A minibinder against a DUF4252 domain-containing protein

The target is a DUF4252 domain-containing protein from Alistipes putredinis, possibly a single domain of it.

Target sequence: MKKLLFLTLLMLSVVGARAQQPSFIEFFGNYAVREGFTSVELGRRMMQMMTRQAGTDASLAQLLQGISSIRIIVADTLDRDFVAAAREVADKAPYQLLSSLSEEGQTARCYLAEGGRNGESEFLMVTYGPKETVVIDVVGTFDVTEVSRLSSFRPR

Starting binder sequence: MRREFDEELERRIMGRIFKLVPALFDLIPAAGKGESPEDEEVKEPQRQLKSRIRSLIRALKKFRRRRRRRRRRREEE

Computed backbone of the complex, before any changes:
Amino acid sequence: MKKLLFLTLLMLSVVGARAQQPSFIEFFGNYAVREGFTSVELGRRMMQMMTRQAGTDASLAQLLQGISSIRIIVADTLDRDFVAAAREVADKAPYQLLSSLSEEGQTARCYLAEGGRNGESEFLMVTYGPKETVVIDVVGTFDVTEVSRLSSFRPR
Amino acid sequence: MRREFDEELERRIMGRIFKLVPALFDLIPAAGKGESPEDEEVKEPQRQLKSRIRSLIRALKKFRRRRRRRRRRREEE
Repeated sequence: MKKLLFLTLLMLSVVGARAQQPSFIEFFGNYAVREGFTSVELGRRMMQMMTRQAGTDASLAQLLQGISSIRIIVADTLDRDFVAAAREVADKAPYQLLSSLSEEGQTARCYLAEGGRNGESEFLMVTYGPKETVVIDVVGTFDVTEVSRLSSFRPR
Repeated sequence: MRREFDEELERRIMGRIFKLVPALFDLIPAAGKGESPEDEEVKEPQRQLKSRIRSLIRALKKFRRRRRRRRRRREEE
């Protein structure tokens, strides 16, 4: 059976119903090209190529097959406007806070926005402080045993 | 020449991302099991993910420095 055909059909059907939030796309575009920031953007085609390169590691290849995109922005220094913009996106519906850890002035907040009818979800991590300031966005089908319970989490 | 250098650097960054992915998939289910973000079950996956992020950041900063040096050399030519 051709898994590529199924992925192609899913990508075509997703064009009109993106799992990734429009506010995140706007945020990413605003910061990805700015001086003082470094970004990585891996779309569906790049994710498929990475899956082939992981071919000898079957468990890694399986995880990568579930990912549609990865986007990362790294700030050179703690930028308060960048953090505020990221938090403005992440602290609103449909993102639900999964975890938050603060140690020694360094904060890491993890969010999940559950996918609609297409089954894809968006994981968003906002990390900031004196050590590093990074936003990571991952879209995919996350195989978690408690996906339905994740929808009951509340931001804190 | 430029493609060969870019491919090596891209492989190093991709290798860091490969190590980041399993840590991410460990964190999501652990966060879903906890009733509090500070649960012990969430701390270890978060620590692992932070370590992978730090490694990725170092690689990205090296990539930026080398790209900046190449651009400067072209401007001097």

Everything here, structures and changes in binding alike, was computed; none of it was measured.

Let's start with M14W/I28V/V42I. Introduced into this binder, the three replacements were a predicted setback for binding. In the parent, Met14 and Ile28, both on the binder's first helix, lay against the target's Met50 and against its Phe123 and Phe142. Val42, on the second helix, only grazed the target's Ser99. The variant gave no pose reliable enough to read new contacts from, so we can't say which replacement did the harm. The parent stayed.

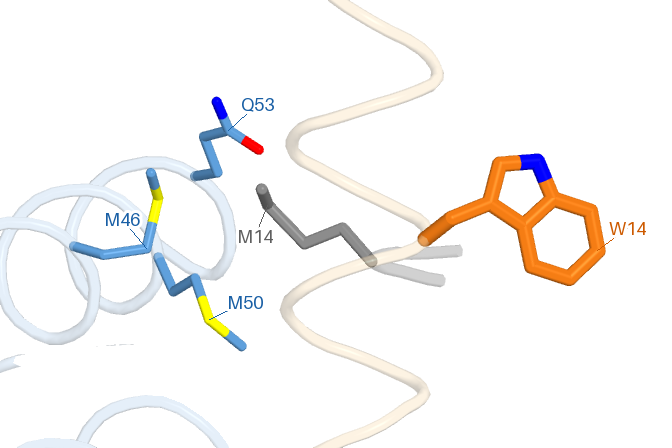
The replacement M14W, with the old side chain in gray, the new one in orange and the target's Met46, Met50 and Gln53 in blue, laid onto the earlier design's pose. Only one of the repeated predictions is pictured each time, with dashes for its possible hydrogen bonds; the discussion ignores those that don't recur across predictions.

Next came L27G/A31L/E35S. Versus the parent, this variant was predicted to bind worse. Leu27 had light contact with the target's Cys110 and Phe123, and Ala31 sat against its Leu98, both from helix 1. Glu35, in the loop, had no lasting contact. Glycine has no side chain, so L27G probably gave up some greasy surface, but again the pose was unreliable and the three effects can't be separated. The parent was kept.

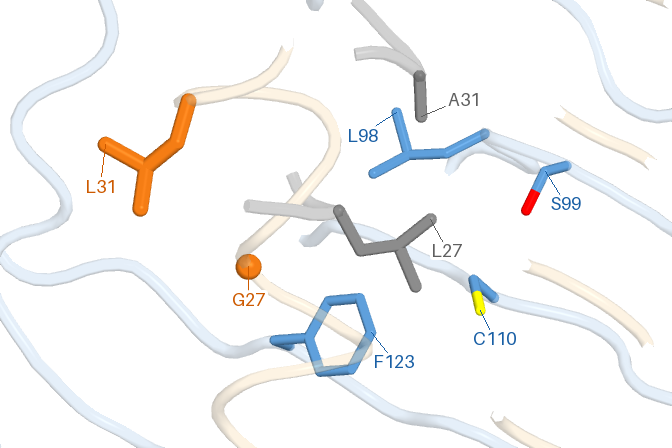
The replacements A31L and L27G near the target's Leu98, Ser99, Cys110 and Phe123, laid onto the earlier design's pose.

Then a single replacement on helix 2, R54G. Once it was introduced, the predicted interaction between this binder and the target persisted essentially unaltered. Arg54 had made a salt bridge with the target's Glu132 while sitting close to its Lys131, a like charge. Gly54 kept only a faint touch on Glu132. Perhaps the lost attraction and the relieved repulsion roughly cancelled. With nothing gained, the variant was not carried forward.

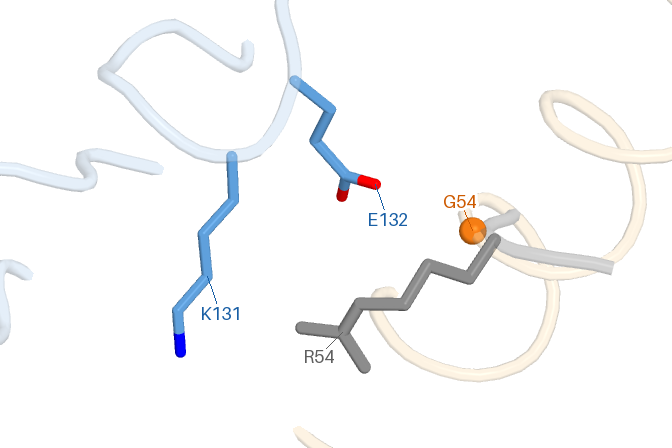
The replacement R54G beside the target's Lys131 and Glu132.

Now L60I, also on helix 2. Adding it to the binder should make binding much tighter, by prediction. Yet Ile60 touched the same two target residues as Leu60 had, Thr38 and Val40. Elsewhere, the binder's Leu9 reached Val40, Glu10 reached Met46 and Met14 reached Gln53, while Ile53 lost Val134. Leucine and isoleucine are equally greasy and equal in size, differing only in shape, and the contacts don't really explain so large a gain. This variant became the parent.

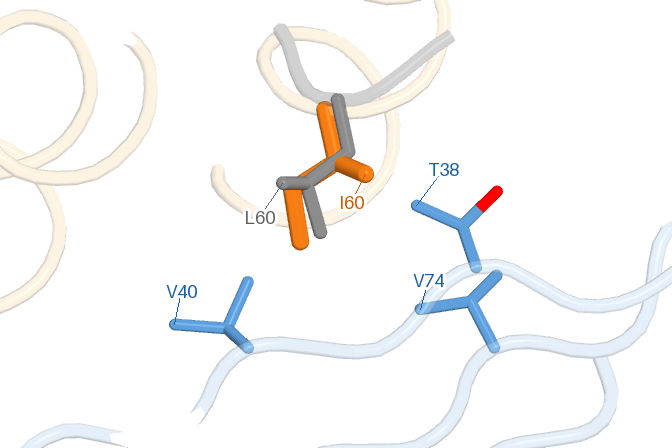
The replacement L60I beside the target's Thr38, Val40 and Val74.

On that new parent we tried V21L/L24V/I60D. Introducing the set into the binder lowered its predicted affinity for the target. The whole pose changed. Val21 had rested on the target's Leu63, Leu64 and Ile67; Leu21 met Ile136 instead. Leu24 had touched Phe123, Val138 and Phe142; Val24 met Met50 and Ile70. Asp60 lost Thr38 and Val40, and ended with slight contact to Leu101, Ala108 and Met125. A charged aspartate suits such greasy neighbors poorly, which may have contributed, but the three replacements weren't tested apart. The parent remained.

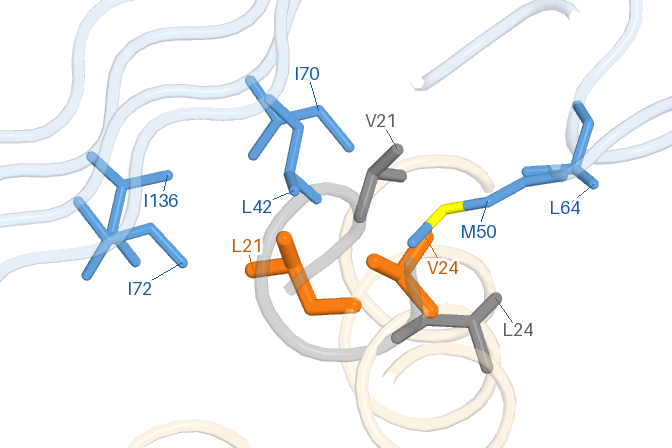
The replacements L24V and V21L near the target's Leu42, Met50, Leu64, Ile70, Ile72 and Ile136, with the old binder laid onto the new pose.

F25L changed one side chain on helix 1. Here is the call: predicted binding was down, and by a lot. Phe25 had filled a greasy patch formed by the target's Leu63, Ile67 and Phe142. Leucine is greasy too, but it is smaller and has no aromatic ring, so the likely cost was lost bulk. The variant's pose was too uncertain to show what replaced those contacts. We went back to the parent.

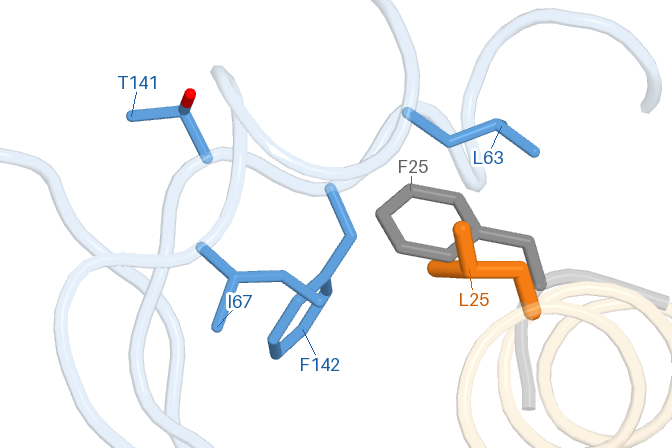
The replacement F25L beside the target's Leu63, Ile67, Thr141 and Phe142.

Further along the same helix was P29I. Introduced into this binder, it was a predicted improvement for binding. Pro29 had only brushed the target's Glu146; Ile29 settled against Val147, a greasy match that may account for part of the gain. The pose also shifted. Val21 gained Leu60, Val42 gained Leu101, and Lys43 formed a salt bridge with Glu103, while Leu9, Leu24 and Gln46 each gave up a contact. This variant became the parent.

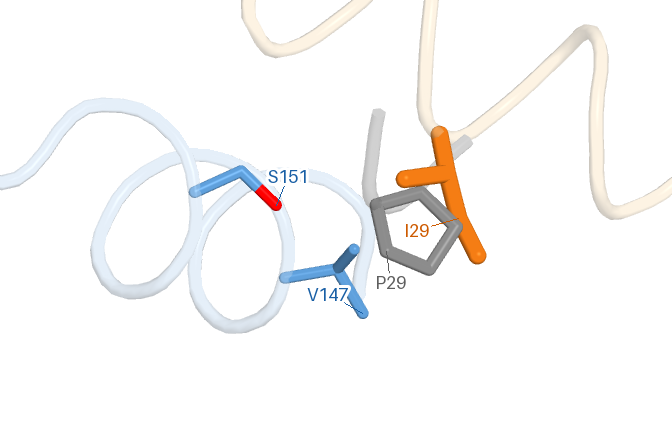
The replacement P29I beside the target's Val147 and Ser151.

Helix 2 then took three replacements together, Q46L/R54A/L56F. Versus the parent, the variant was predicted to bind better. Gln46 had made slight contact with Ser99, Ala108 and Cys110 on the target; Leu46 lay firmly against Ala108. Ala54 dropped the salt bridge to Glu132 and touched nothing steadily. Phe56 kept Val40 and added Ile72, plausibly because its side chain is larger. Any of the three could have carried the gain, so none gets sole credit. The trio became the parent.

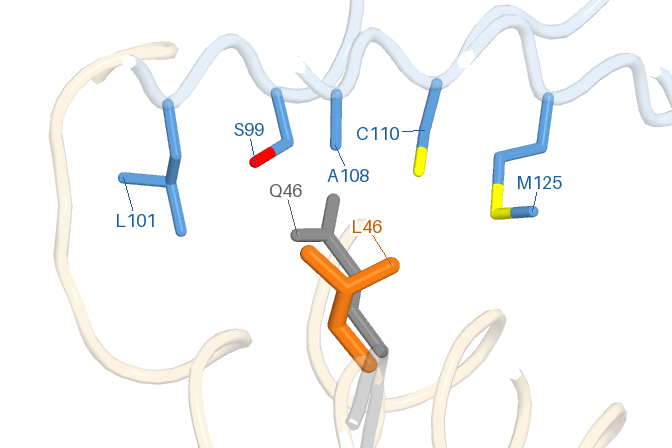
The replacement Q46L near the target's Ser99, Leu101, Ala108, Cys110 and Met125.

Next we went to the binder's front end, with R2L/R3I. Once these were introduced, the predicted interaction between this binder and the target strengthened. Neither arginine had held a steady contact. Leu2 now sat against the target's Phe28, Ala32 and Ser39, and Ile3 against Thr38 and Val40. The backbone joined in: Met1, Leu2 and Ile3 all hydrogen-bonded to the target's backbone, at Ala32, Arg34, Phe37 and Ser39 between them. Swapping charge for greasy side chains probably suited this largely uncharged surface. The pair became the parent.

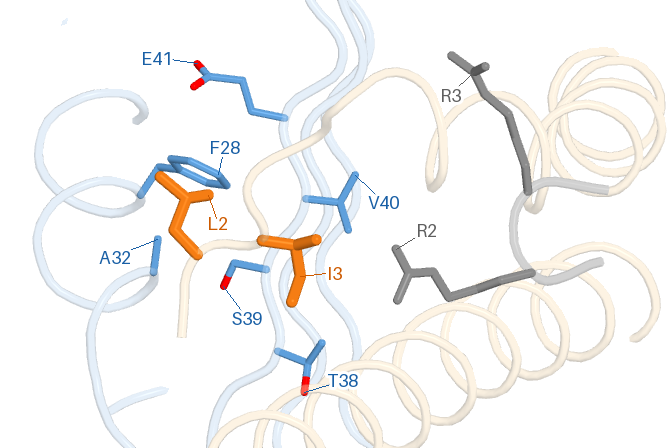
The replacements R2L and R3I near the target's Phe28, Ala32, Thr38, Ser39, Val40 and Glu41, with the old binder laid onto the new pose.

I28V, seen earlier in a group, was now tested alone. Adding it to the binder should make binding much weaker, by prediction. Val28 still touched the target's Phe123, just as Ile28 had. Valine is slightly smaller, so it may have filled the space less well. Some contacts also went missing elsewhere, including a backbone hydrogen bond from Met1 to Arg34. None of this fully explains so large a drop. The parent stayed.

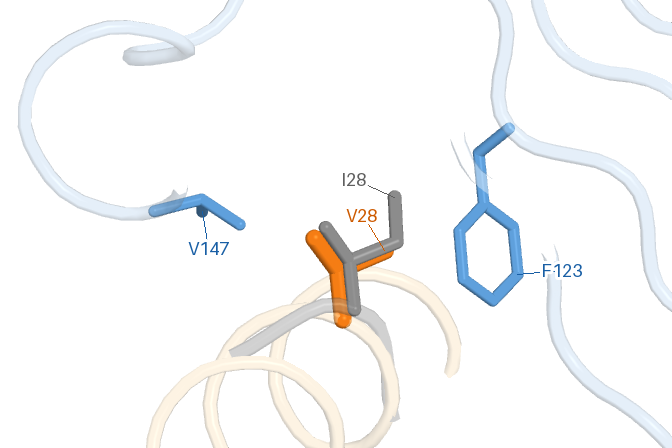
The replacement I28V beside the target's Phe123 and Val147.

V21I made the opposite change on the same helix, from a smaller side chain to a larger one. Introducing it into the binder lowered its predicted affinity for the target. That's worth a pause, because Ile21 touched more of the target: Leu60 and Leu63 as well as the Leu64 and Ile67 that Val21 already met. Meanwhile, Met1 lost its backbone hydrogen bonds to Ala32, Arg34 and Phe37. Whether that loss caused the drop is unclear. The parent was retained.

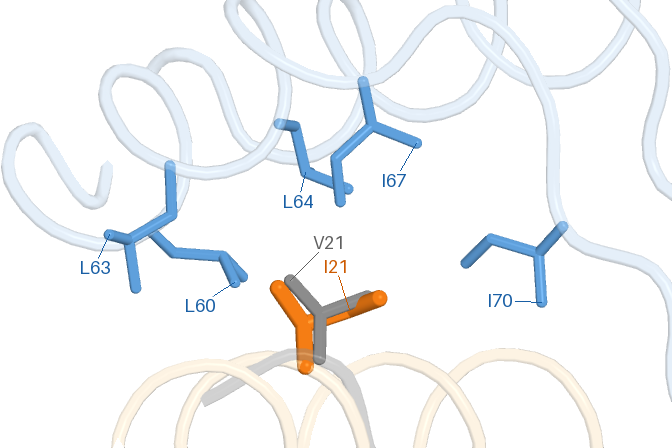
The replacement V21I near the target's Leu60, Leu63, Leu64, Ile67 and Ile70.

In the loop between the helices we tried P37V. Here is the call: predicted binding was flat. Val37 kept Pro37's contacts with the target's Leu97 and Ser99, kept the backbone hydrogen bond with Ser100, and added Leu98. Both side chains are small and greasy, which fits the lack of change. The parent was left as it was.

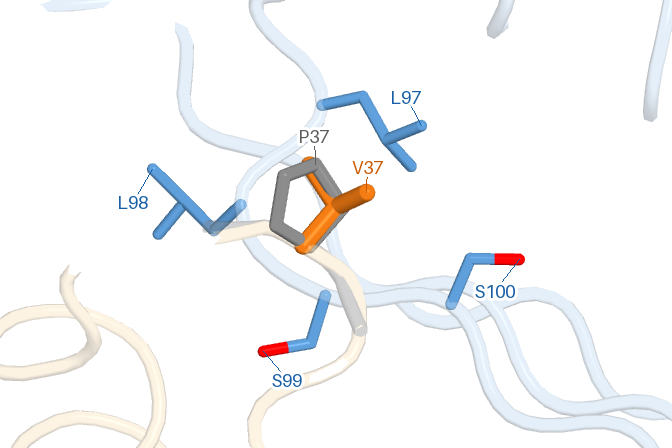
The replacement P37V near the target's Leu97, Leu98, Ser99 and Ser100.

Then M14W/V21I/K50L, spread over both helices. Introduced into this binder, the set was a large predicted setback for binding. Trp14 kept Met50 but traded Met49 and Gln53 for Val40 and Leu42. Ile21 touched the same Leu64 and Ile67 as Val21. Leu50 reached Ala108, Met125 and Thr127, but lost Lys50's salt bridge with the target's Glu132. That lost charge pairing may have hurt, though V21I had already looked unfavorable alone, and the shares can't be divided. The parent stayed.

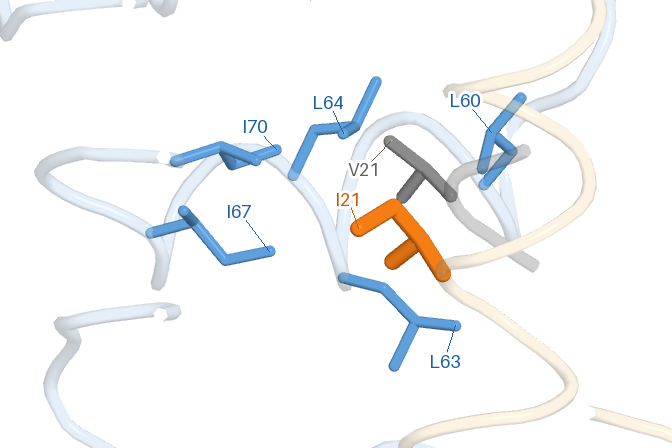
The replacement V21I, from the variant M14W/V21I/K50L, near the target's Leu60, Leu63, Leu64, Ile67 and Ile70.

Back at the front end, we tried M1W. Versus the parent, it was predicted to bind worse. Met1 had hydrogen-bonded through its backbone to the backbones of Ala32, Arg34, Phe37 and Ser39; Trp1 held no steady contact at all. Leu2 also let go of Phe28, Ala32 and Ser39. The bulky tryptophan may simply not have been accommodated there. The parent was kept.

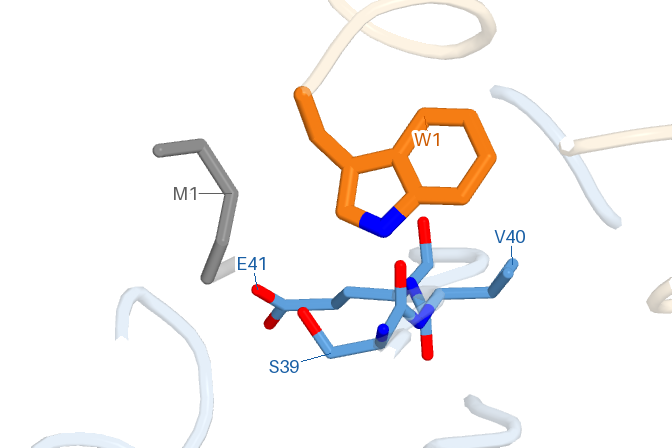
The replacement M1W near the target's Ser39, Val40 and Glu41, with the old binder laid onto the new pose.

F18Y/P45K paired a change on helix 1 with one on helix 2. Once both were introduced, the predicted interaction between this binder and the target weakened greatly. Tyr18's side chain gained a hydrogen bond to the backbone of Met50 and kept Met50, Ala54, Leu60 and Leu64, but lost Gln53. Position 45 had no steady contact before or after. Tyrosine's polar hydroxyl may be costly among such greasy neighbors, though the two replacements weren't separated. The parent remained.

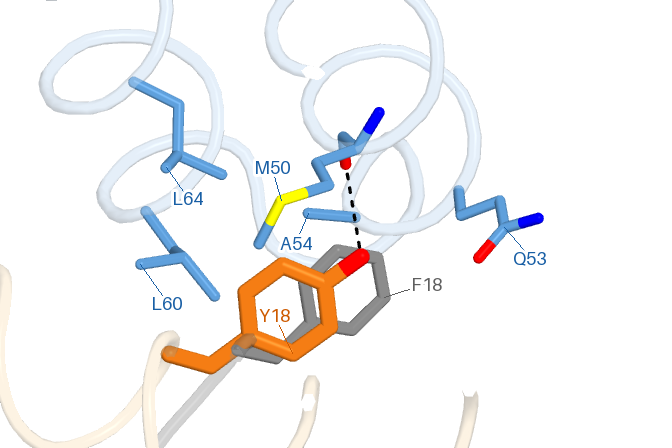
The replacement F18Y near the target's Met50, Gln53, Ala54, Leu60 and Leu64.

L27Y gave helix 1 another tyrosine. Adding it to the binder should make binding much weaker, by prediction. Tyr27 kept Leu27's contacts with Cys110 and Phe123 and even added a hydrogen bond to Ser99. Its larger, more polar side chain may fit less comfortably, but the local contacts don't show why the drop was so large. The parent held.

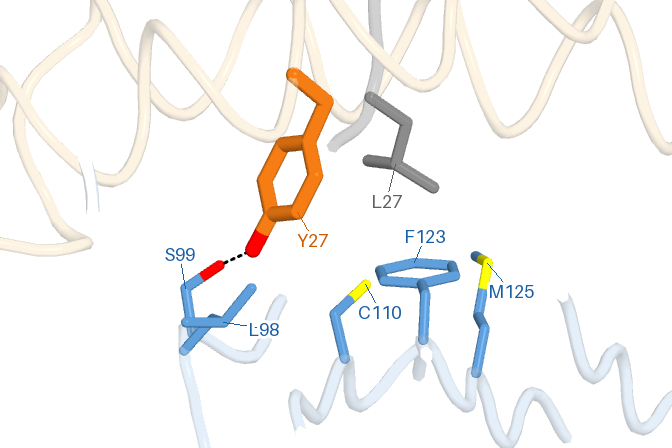
The replacement L27Y near the target's Leu98, Ser99, Cys110, Phe123 and Met125.

And then V21I/L24I/K61R. Introducing the three into the binder sharply lowered its predicted affinity for the target. The pose shifted. Ile21 kept Leu64 but swapped Ile67 for Ile70, and Ile24 kept Phe123 but lost Val138. Lys61 had touched Thr38 and bridged to Asp76; Arg61's side chain hydrogen-bonded instead to the backbones of Ala75 and Lys131. Losing the salt bridge may have mattered, but the replacements came together. The parent was unchanged.

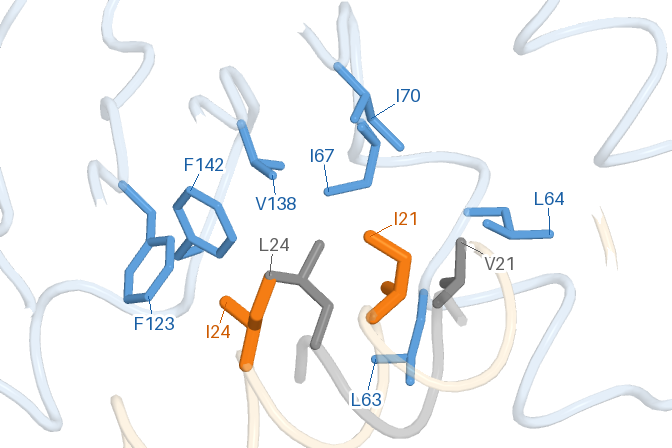
The replacements V21I and L24I near the target's Leu63, Leu64, Ile67, Ile70, Phe123, Val138 and Phe142.

So the best design overall was the R2L/R3I variant, which also carried L60I, P29I and Q46L/R54A/L56F. It was predicted to bind far better than the starting binder.

Final binder sequence: MLIEFDEELERRIMGRIFKLVPALFDLIIAAGKGESPEDEEVKEPLRQLKSRIASFIRAIKKFRRRRRRRRRRREEE

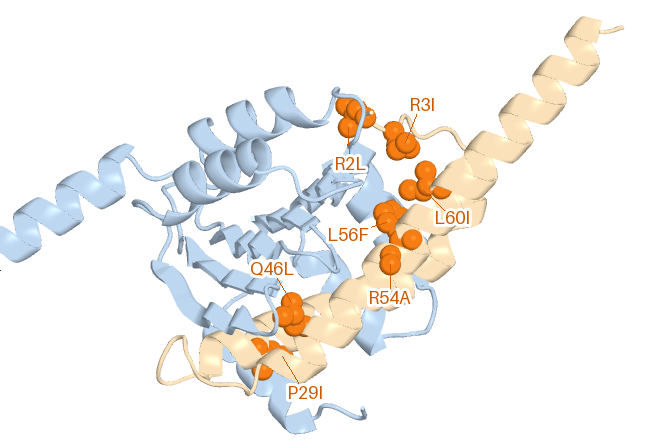
The whole final complex, with the target in pale blue, the binder in pale orange and the side chains that differ from the start as orange spheres.

What does this target want from a binder? Mostly, the predictions favor a greasy first helix. Phe18, Val21, Phe25, Leu27 and Ile28 carry much of that face, and they left little room for change. Phe25 wanted its aromatic bulk, Ile28 did better than valine, and Leu27 better than tyrosine. Val21 did better than isoleucine, even though isoleucine made more contacts. Phe18 looks best left without a hydroxyl, and Met14 best left as methionine, but those two hints come only from grouped replacements.

On the second helix, the predictions favor isoleucine at 60, with greasy side chains at 46 and 56 as a likely help. Lysines at 50 and 61 pair with the target's Glu132 and Asp76 and seem worth keeping, though neither was tested alone. Position 54 did not need its arginine, and position 37, in the loop, accepted proline or valine.

At the front end, the predictions favor leucine and isoleucine at 2 and 3, behind a Met1 whose backbone can reach the target's. What to avoid is a tryptophan at position 1, probably a charge at position 60, and the assumption that an extra contact or hydrogen bond means tighter binding. Ile21 and Tyr27 each gained one, and both were predicted to do worse.